# Side-chain replacements in a minibinder for a streptococcal acetyltransferase

The target is a GNAT-family acetyltransferase from Streptococcus.

Target sequence: MIETTFGAKAHAFTRYATKKNTVFDRGKLASHVTALPEEYEFHLIDETFYHKCLSKTWSQDLVGNFDDFQHFQDIGLGVVVTKEKQVLAGASSYSAYQGGIEIEIDTHPDFRRQGLAKAVAAKLILECLNRNLYPSWDAHTKASLALAQQLGYELSHEYIAYEIDW

Starting binder: RRVRQQPPDPDDPSRVVVLERRRGRITLRADPPPARFELARADGRDTLTVYFPKGDGEEEPYTYDLN

The predicted pose of the binder on its target:
């Protein structure tokens, strides 16, 4: 039996696709990483950080599209930045596929606008390059696009996405 | 929570489809945009059918399982 539901609602919004052929300046990326003061530490997302990220609403999307930590360890890649052992921002695989990842970046709400997102994203991009992975960036806002451009990405085109109520 | 992505065909790079369920919402990212889409429930399963224009006024459907 097939049921068709009419009246489902969709809201259109703009996303910003970046070019898939970026050649990154490793020196410039490294300078963004070292721009943070010494009290900030960068860590690859291991099992401890996987569960820390998953436990909070602001950070769960850094790891939340994977079935469990073993799945994330097998095909994912992520970096967090900490201060006094507290996770303040992260950049990670939202999804992973052959030869690349789609990047997710999240910052603790109380620590935004302090350069953390740029630094942790730069670190993730460097880790991707070391592993021959393309760090794909699909921006959901002009602010995200501007950050991507600071890291070396170029706008390819805008496109319409739909959020669908079901 | 699942993300589905079809990488572009090298001979047809114009079609990328990503279907995502996030915070109780379904997001469809399709580039270029579809002509229309339909949600359906049959046999206890939810599906999304996305229709892309074929260039002659006809539409080509692609159906995705949402469960």
């Amino acid at each position: 039996m097939i049921e068709t539901t009419f009246g489902a609602k969709a809201h259109a919004f703009t996303r910003y696709a970046t070019k898939k052929n970026t050649v990154f300046d490793r020196g410039k990326l490294a300078s963004h990483v070292t721009a943070l003061p010494e009290e900030y530490e960068f860590h690859l997302i291991d099992e401890t950080f996987y569960h820390k990220c998953l436990s909070k609403t602001w950070s769960q999307d850094l790891v939340g599209n994977f079935d469990d930590f073993q799945h994330f360890q097998d095909i994912g890649l992520g970096v967090v930045v900490t201060k006094e052992k507290q996770v303040l921002a992260g950049a990670s695989s939202y999804s992973a596929y052959q030869g690349g990842i789609e990047i997710e970046i999240d910052t603790h709400p109380d620590f935004r606008r302090q350069g953390l997102a740029k630094a942790v994203a730069a670190k993730l991009i460097l880790e991707c390059l070391n592993r021959n992975l393309y760090p794909s960036w699909d921006a959901h806002t002009k602010a995200s696009l501007a950050l991507a451009q600071q890291l070396g990405y170029e706008l390819s085109h805008e496109y319409i996405a739909y959020e669908i109520d079901w | 929570r699942r993300v589905r992505q079809q990488p572009p065909d090298p001979d047809d790079p114009s079609r990328v489809v990503v279907l995502e369920r996030r915070r109780g919402r379904i997001t469809l990212r399709a580039d270029p945009p579809p002509a229309r889409f339909e949600l359906a429930r049959a046999d206890g399963r939810d599906t999304l059918t996305v229709y892309f224009p074929k260039g002659d006024g006809e539409e080509e459907p692609y159906t995705y399982d949402l469960n």

All structures and binding outcomes here are computed predictions, not measurements.

## D31E + P34F

What do a longer acid and a new aromatic ring do in one binder loop?

Result: The candidate comes out behind in the prediction, with no reliable placement on the target. Binder D31 originally hydrogen-bonds to target H157 and rests against Y159, while P34 has no lasting contact. Glutamate may overreach, or losing proline may loosen the loop.

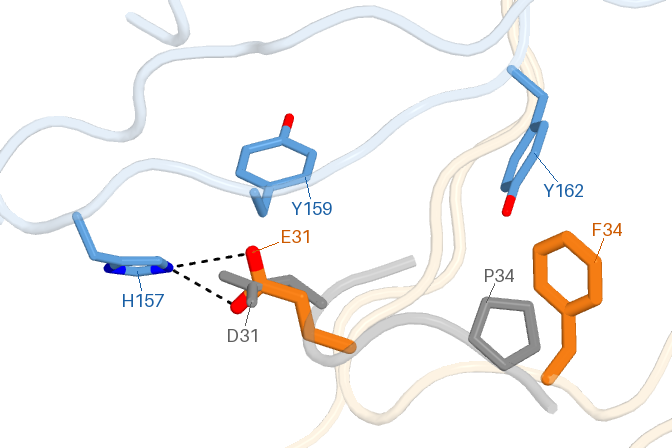
D31E + P34F near target H157, Y159 and Y162, with old side chains gray, new ones orange and target residues blue. Here and below, any dashes link polar atoms that lie close in one sampled model; some don't hold up in repeat predictions, and the text doesn't count them.

## Q5H

How does histidine fare in the binder's N-terminal loop?

Result: The modelled interface improves, and Q5H is carried forward. Q5 only grazes target S95, Y97 and E102, and H5 finds no consistent partner, so any benefit may be indirect. Binder R29 gains a salt bridge to target E102, while binder R1 loses its own to D61.

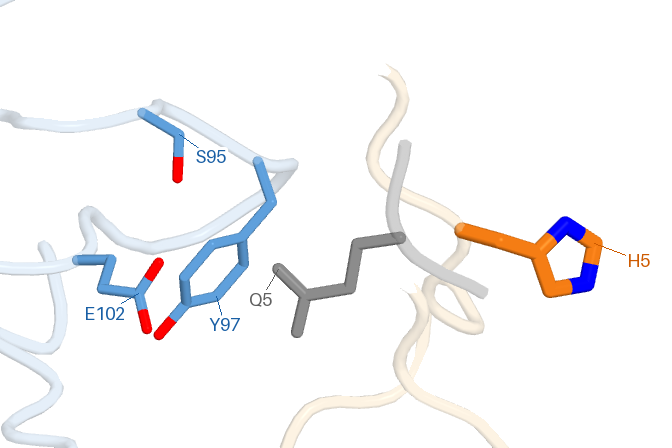
Q5H beside target S95, Y97 and E102.

## L28Y + D43Y

Is there room for tyrosines in the binder's second strand and a later loop?

Result: The candidate ranks far worse and has no dependable bound position. L28 shares a backbone hydrogen bond with target Y162, whereas D43 has no regular partner. Tyrosine can make the same backbone bond, but its bulk might disturb the strand pairing.

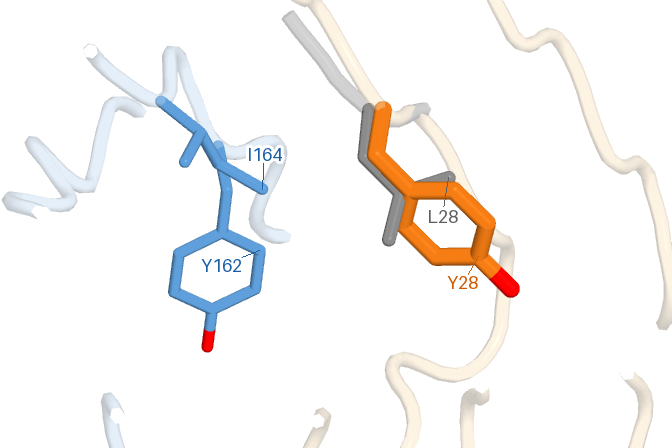
L28Y with target Y162 and I164.

## R2E + L28K

What about lysine at that strand position, plus a charge reversal near the N-terminus?

Result: Predicted binding weakens sharply, and the model cannot settle on a complex. Binder R2 only brushes target N65 and Y94. Position 28 may need a moderately sized hydrophobic residue, although neither replacement there is tested alone.

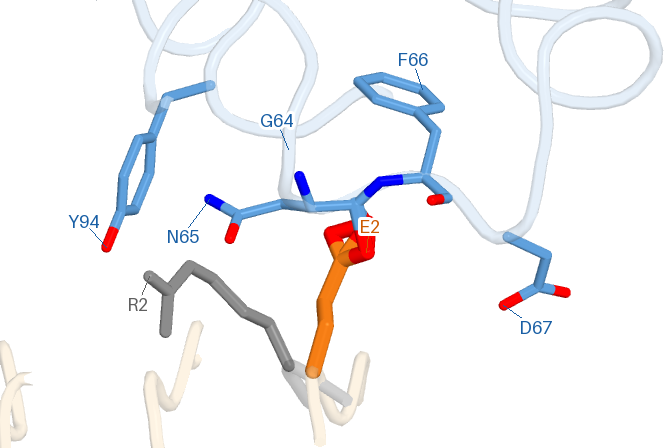
R2E near target N65, D67 and Y94.

## R29L + L39A

Can the binder's second and third strands take a leucine and an alanine?

Result: A much weaker binder is expected, with no trustworthy placement. R29 forms salt bridges with target E102 and D138, despite the like charge of nearby target R15. L39 lies against target I164 and W166. The replacements remove both charge pairing and hydrophobic bulk.

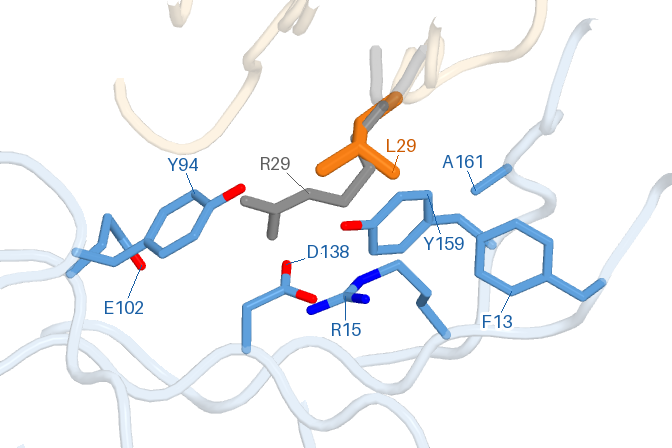
R29L among target R15, E102, D138 and Y159.

## D31V

What happens with valine alone at loop position 31?

Result: The candidate falls far behind in the prediction, leaving its position uncertain. Valine's side chain cannot reproduce the hydrogen bond from binder D31 to target H157. This isolated change suggests that the short acid is valuable here.

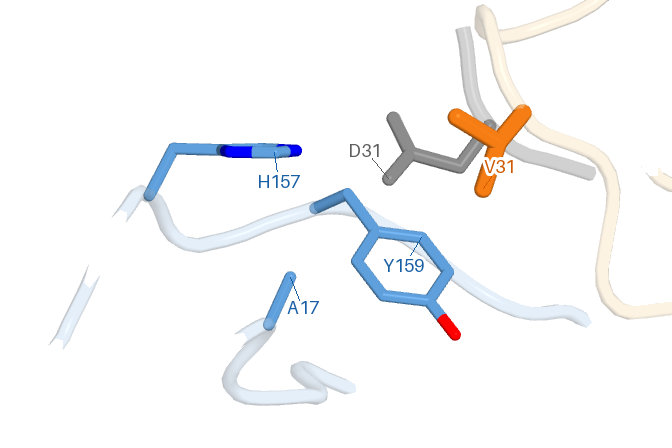
D31V laid onto the earlier design's pose, near target H157 and Y159.

## F37G + L39E

How does the binder's third strand respond to glycine and glutamate?

Result: The modelled interface deteriorates badly, and no convincing complex emerges. F37 covers target Y162 and I164, and L39 continues that cover to W166. Glycine removes the ring and favors strands poorly, while glutamate brings charge to a largely nonpolar patch.

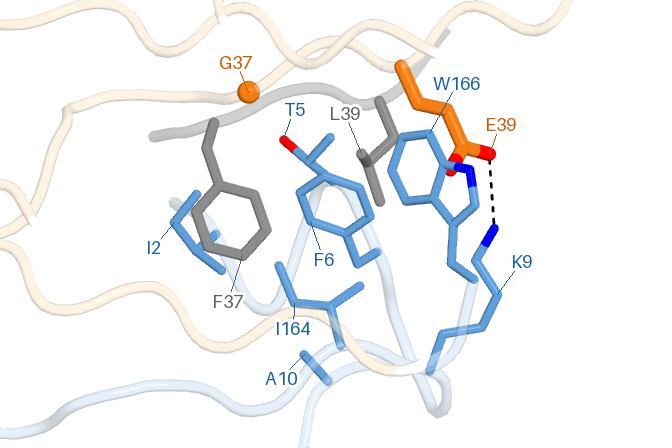
F37G + L39E with target residues including F6, I164 and W166.

## Q6S + P8Y

Do serine and tyrosine suit the binder's N-terminal loop?

Result: The pair ranks worse. Q6 leans on target Y97, a contact the shorter serine loses. Neither proline nor tyrosine at position 8 engages the target consistently here, though losing proline could make the loop floppier.

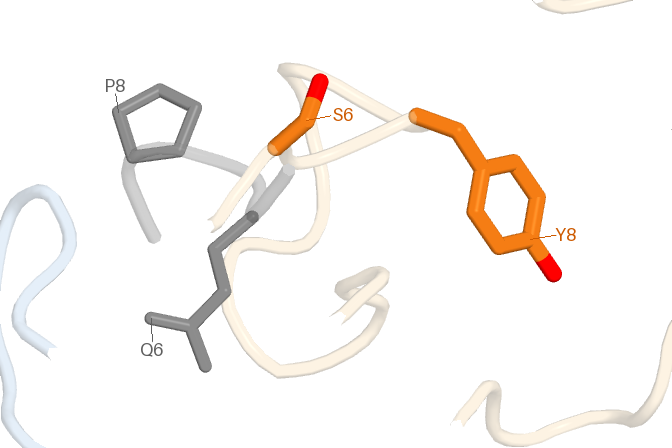
Q6S + P8Y, with the old binder laid onto the new pose and no target residue close enough to draw.

## R29I + D31H

What follows when two charged binder residues become isoleucine and histidine?

Result: The replacements are predicted to weaken binding. I29 touches target Y159 but cannot form arginine's salt bridges, and H31 loses aspartate's hold on H157. Binder G24 also loses its backbone bond to target W166. New contacts, including binder R22 with target E104, apparently do not compensate.

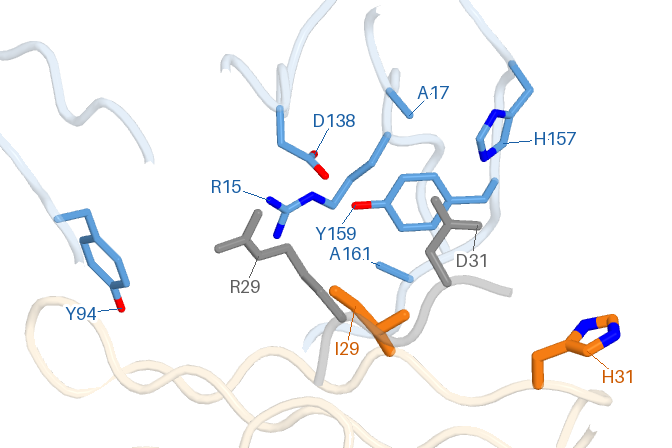
R29I + D31H near target R15, D138, H157 and Y159.

## L19I

Does a leucine isomer matter in the binder's first strand?

Result: The prediction is essentially unchanged, and the best design so far stays. Neither side chain has a lasting target contact, which fits the neutral outcome despite some contact shifts elsewhere.

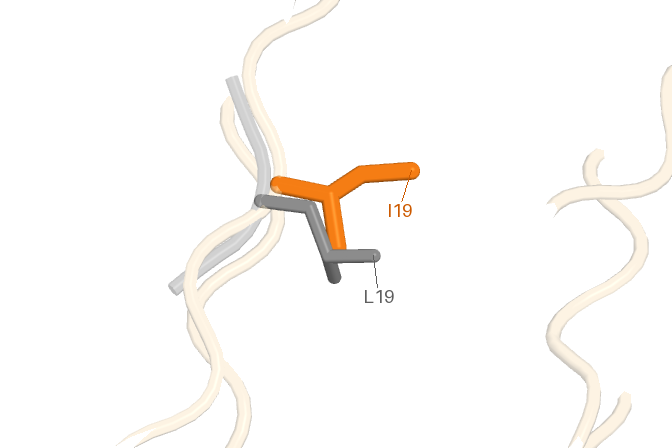
L19I, with no target residue close enough to draw.

## G24W + F37L

What comes of enlarging a binder loop residue while shrinking a strand residue?

Result: The candidate ranks much worse, with no credible docking. G24 makes a backbone hydrogen bond to target W166, possibly using a conformation that tryptophan adopts poorly. Leucine also offers target Y162 and I164 less surface than F37. Either change could be responsible.

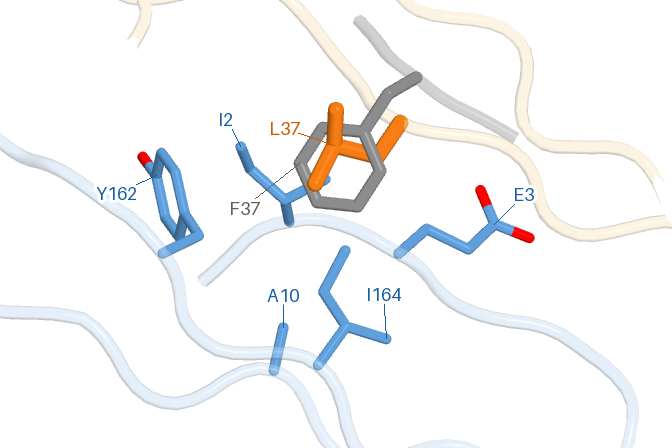
F37L near target Y162 and I164.

## P10A + R29L

How does R29L fare alongside a loop alanine?

Result: A weaker binder is expected. L29 touches target R15 but gives up the salt bridges to E102 and D138, while position 10 has no regular contact before or after. The milder setback hints that L39A contributed to the earlier pair's large drop.

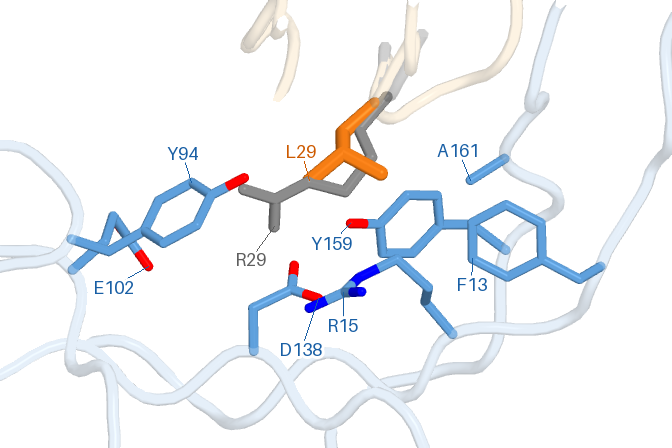
R29L with target R15, E102 and D138.

## Q6E + V16N

What do glutamate and asparagine bring to two binder loop positions?

Result: The candidate comes out ahead in the prediction and becomes the best design so far. E6 only skims target A96 and Y97, and position 16 still lacks a consistent partner. Binder H5, however, now nestles against target N65 and F66 and hydrogen-bonds to the N65 backbone. A repositioned loop may explain the gain, even though binder R25 loses its salt bridge to target D165.

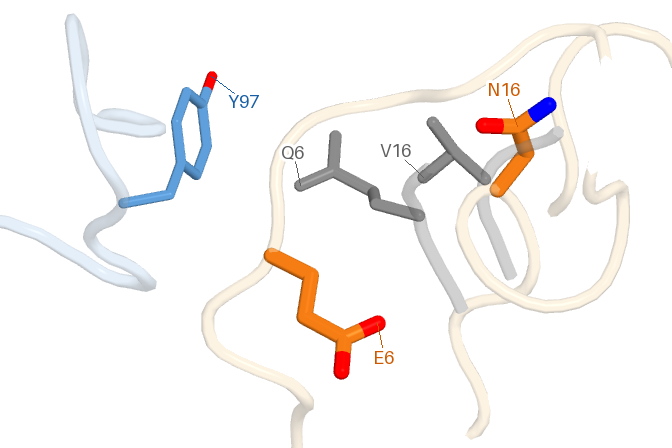
Q6E + V16N with target Y97, the old binder laid onto the new pose.

## E6V + L39K

Can the binder use valine in its N-terminal loop and lysine in its third strand?

Result: The modelled interface deteriorates. K39 keeps contact with target W166, reaches A8 and hydrogen-bonds to the D165 backbone, but leaves I164. V6 has no stable contact, and binder H5 trades its hold on target N65 and F66 for a hydrogen bond to S95. Either site could carry the cost.

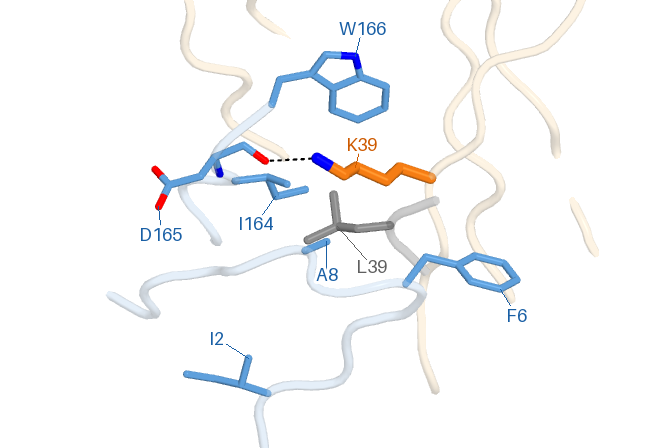
L39K among target A8, I164, D165 and W166.

## I26A + L39M

What happens when two binder strand residues change size but stay nonpolar?

Result: The candidate ranks about level and is not kept. A26 preserves the backbone bond to target I164, while M39 gains one from its backbone to T5. Both side chains lose I164 but still touch W166. With binder R25 regaining target D165, gains and losses may balance.

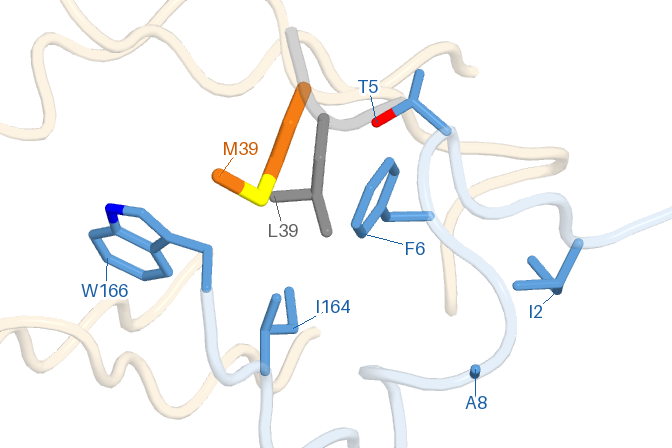
L39M near target T5, I164 and W166.

## E20V + A40Y

How do valine and tyrosine fare in the binder's first and third strands?

Result: Binding is predicted to weaken. V20 touches target N65 and Y94 but cannot supply glutamate's hydrogen bond to Y94. A40 fits against target I2, whereas the larger Y40 only brushes W166. Binder H5 also loses its grip on target N65.

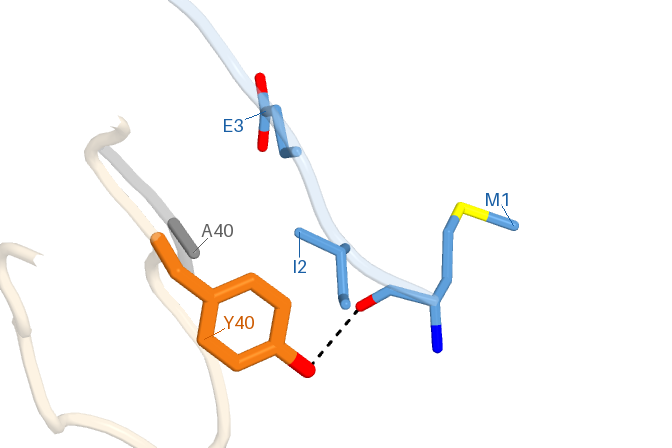
A40Y near target M1, I2 and E3, with the old binder laid onto the new pose.

## A35E + L48I

What do glutamate in the binder's third strand and isoleucine in its fourth change?

Result: A stronger binder is expected, and both replacements are kept. Position 35 has no lasting target contact either way, and I48 touches target I164 less than L48 does. Binder R25 recovers its salt bridge to target D165, but other contacts fade, so the gain is not clearly explained.

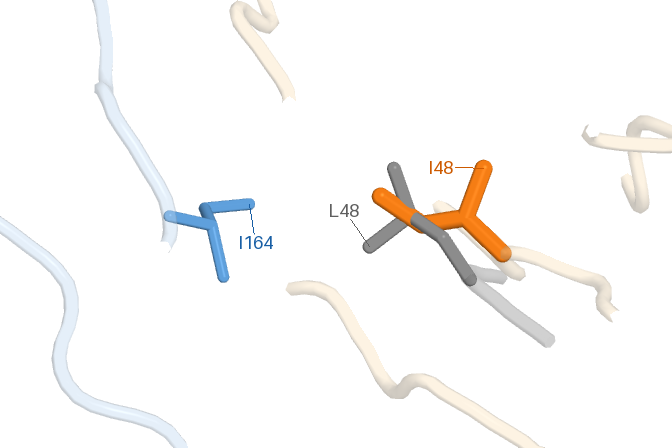
L48I beside target I164.

## P8F + A42L

Does extra hydrophobic bulk suit the binder's N-terminal loop and third strand?

Result: The candidate lands far behind in the prediction. L42 adds target M1 to alanine's contact with I2. However, P8 rests on target Y97 in the best design so far, and F8 loses that contact. Binder H5 also leaves target N65 and F66, suggesting that proline helps position the loop.

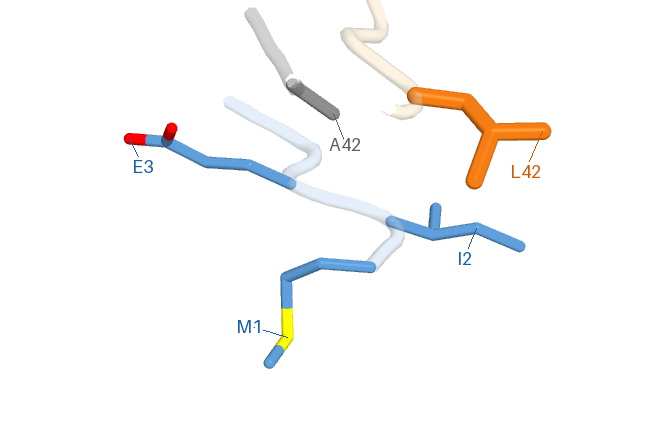
A42L near target M1, I2 and E3.

## H5W + R29E

What about a larger ring in the binder's N-terminal loop and a charge reversal in its second strand?

Result: The modelled interface deteriorates greatly. H5 hydrogen-bonds to the backbone of target N65 and A96, while W5 merely grazes S95 and Y97, perhaps being too bulky. E29 forms a salt bridge with target R15 but forfeits those with E102 and D138. The two effects cannot be separated.

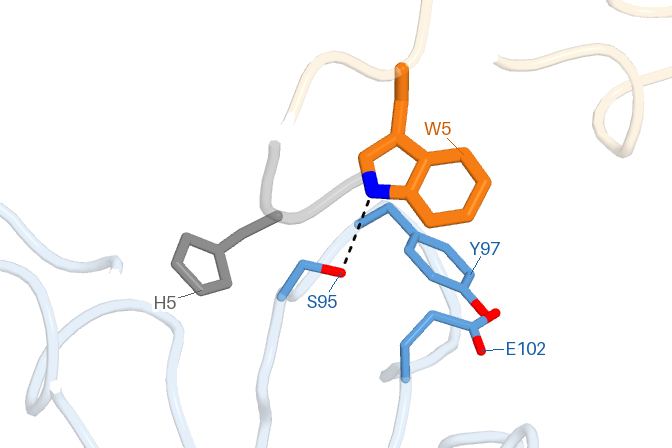
H5W near target S95, Y97 and E102, with the old binder laid onto the new pose.

## The final design and what the target wants

The overall best carries Q5H + Q6E + V16N + A35E + L48I. It ranks far better than the start, and its interface is predicted with confidence.

Final binder: RRVRHEPPDPDDPSRNVVLERRRGRITLRADPPPERFELARADGRDTITVYFPKGDGEEEPYTYDLN

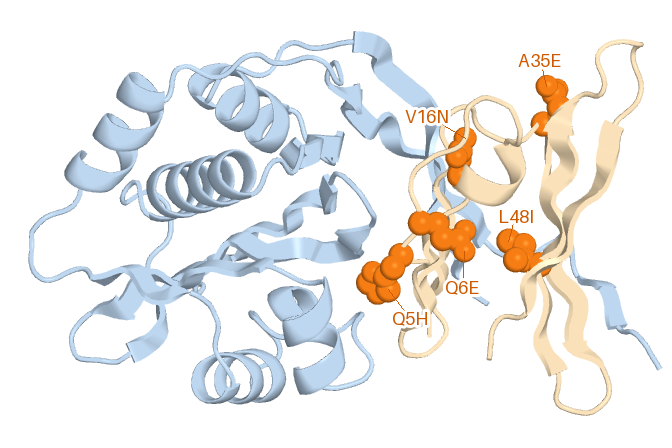
The final complex, target pale blue and binder pale orange, with side chains that differ from the start as orange spheres.

The predictions favor a binder that pairs its backbone, through G24, I26 and L28, with target W166, I164 and Y162. Hydrophobic side chains cover that stretch, with an aromatic ring at binder position 37 and leucine, or possibly methionine, at 39.

Beside it, they favor matched polar groups: binder R29 for target E102 and D138, the short acid D31 for H157, and E20 for Y94. In the N-terminal loop, the preferred arrangement sets binder H5 against target N65 and F66, and P8 against Y97.

The predictions argue against valine at binder position 31. They also discourage removing R29's positive charge, replacing L28 with bulky or charged residues, shrinking F37, charging position 39, and putting large rings at 5, 8 or 24, though those lessons all come from paired replacements.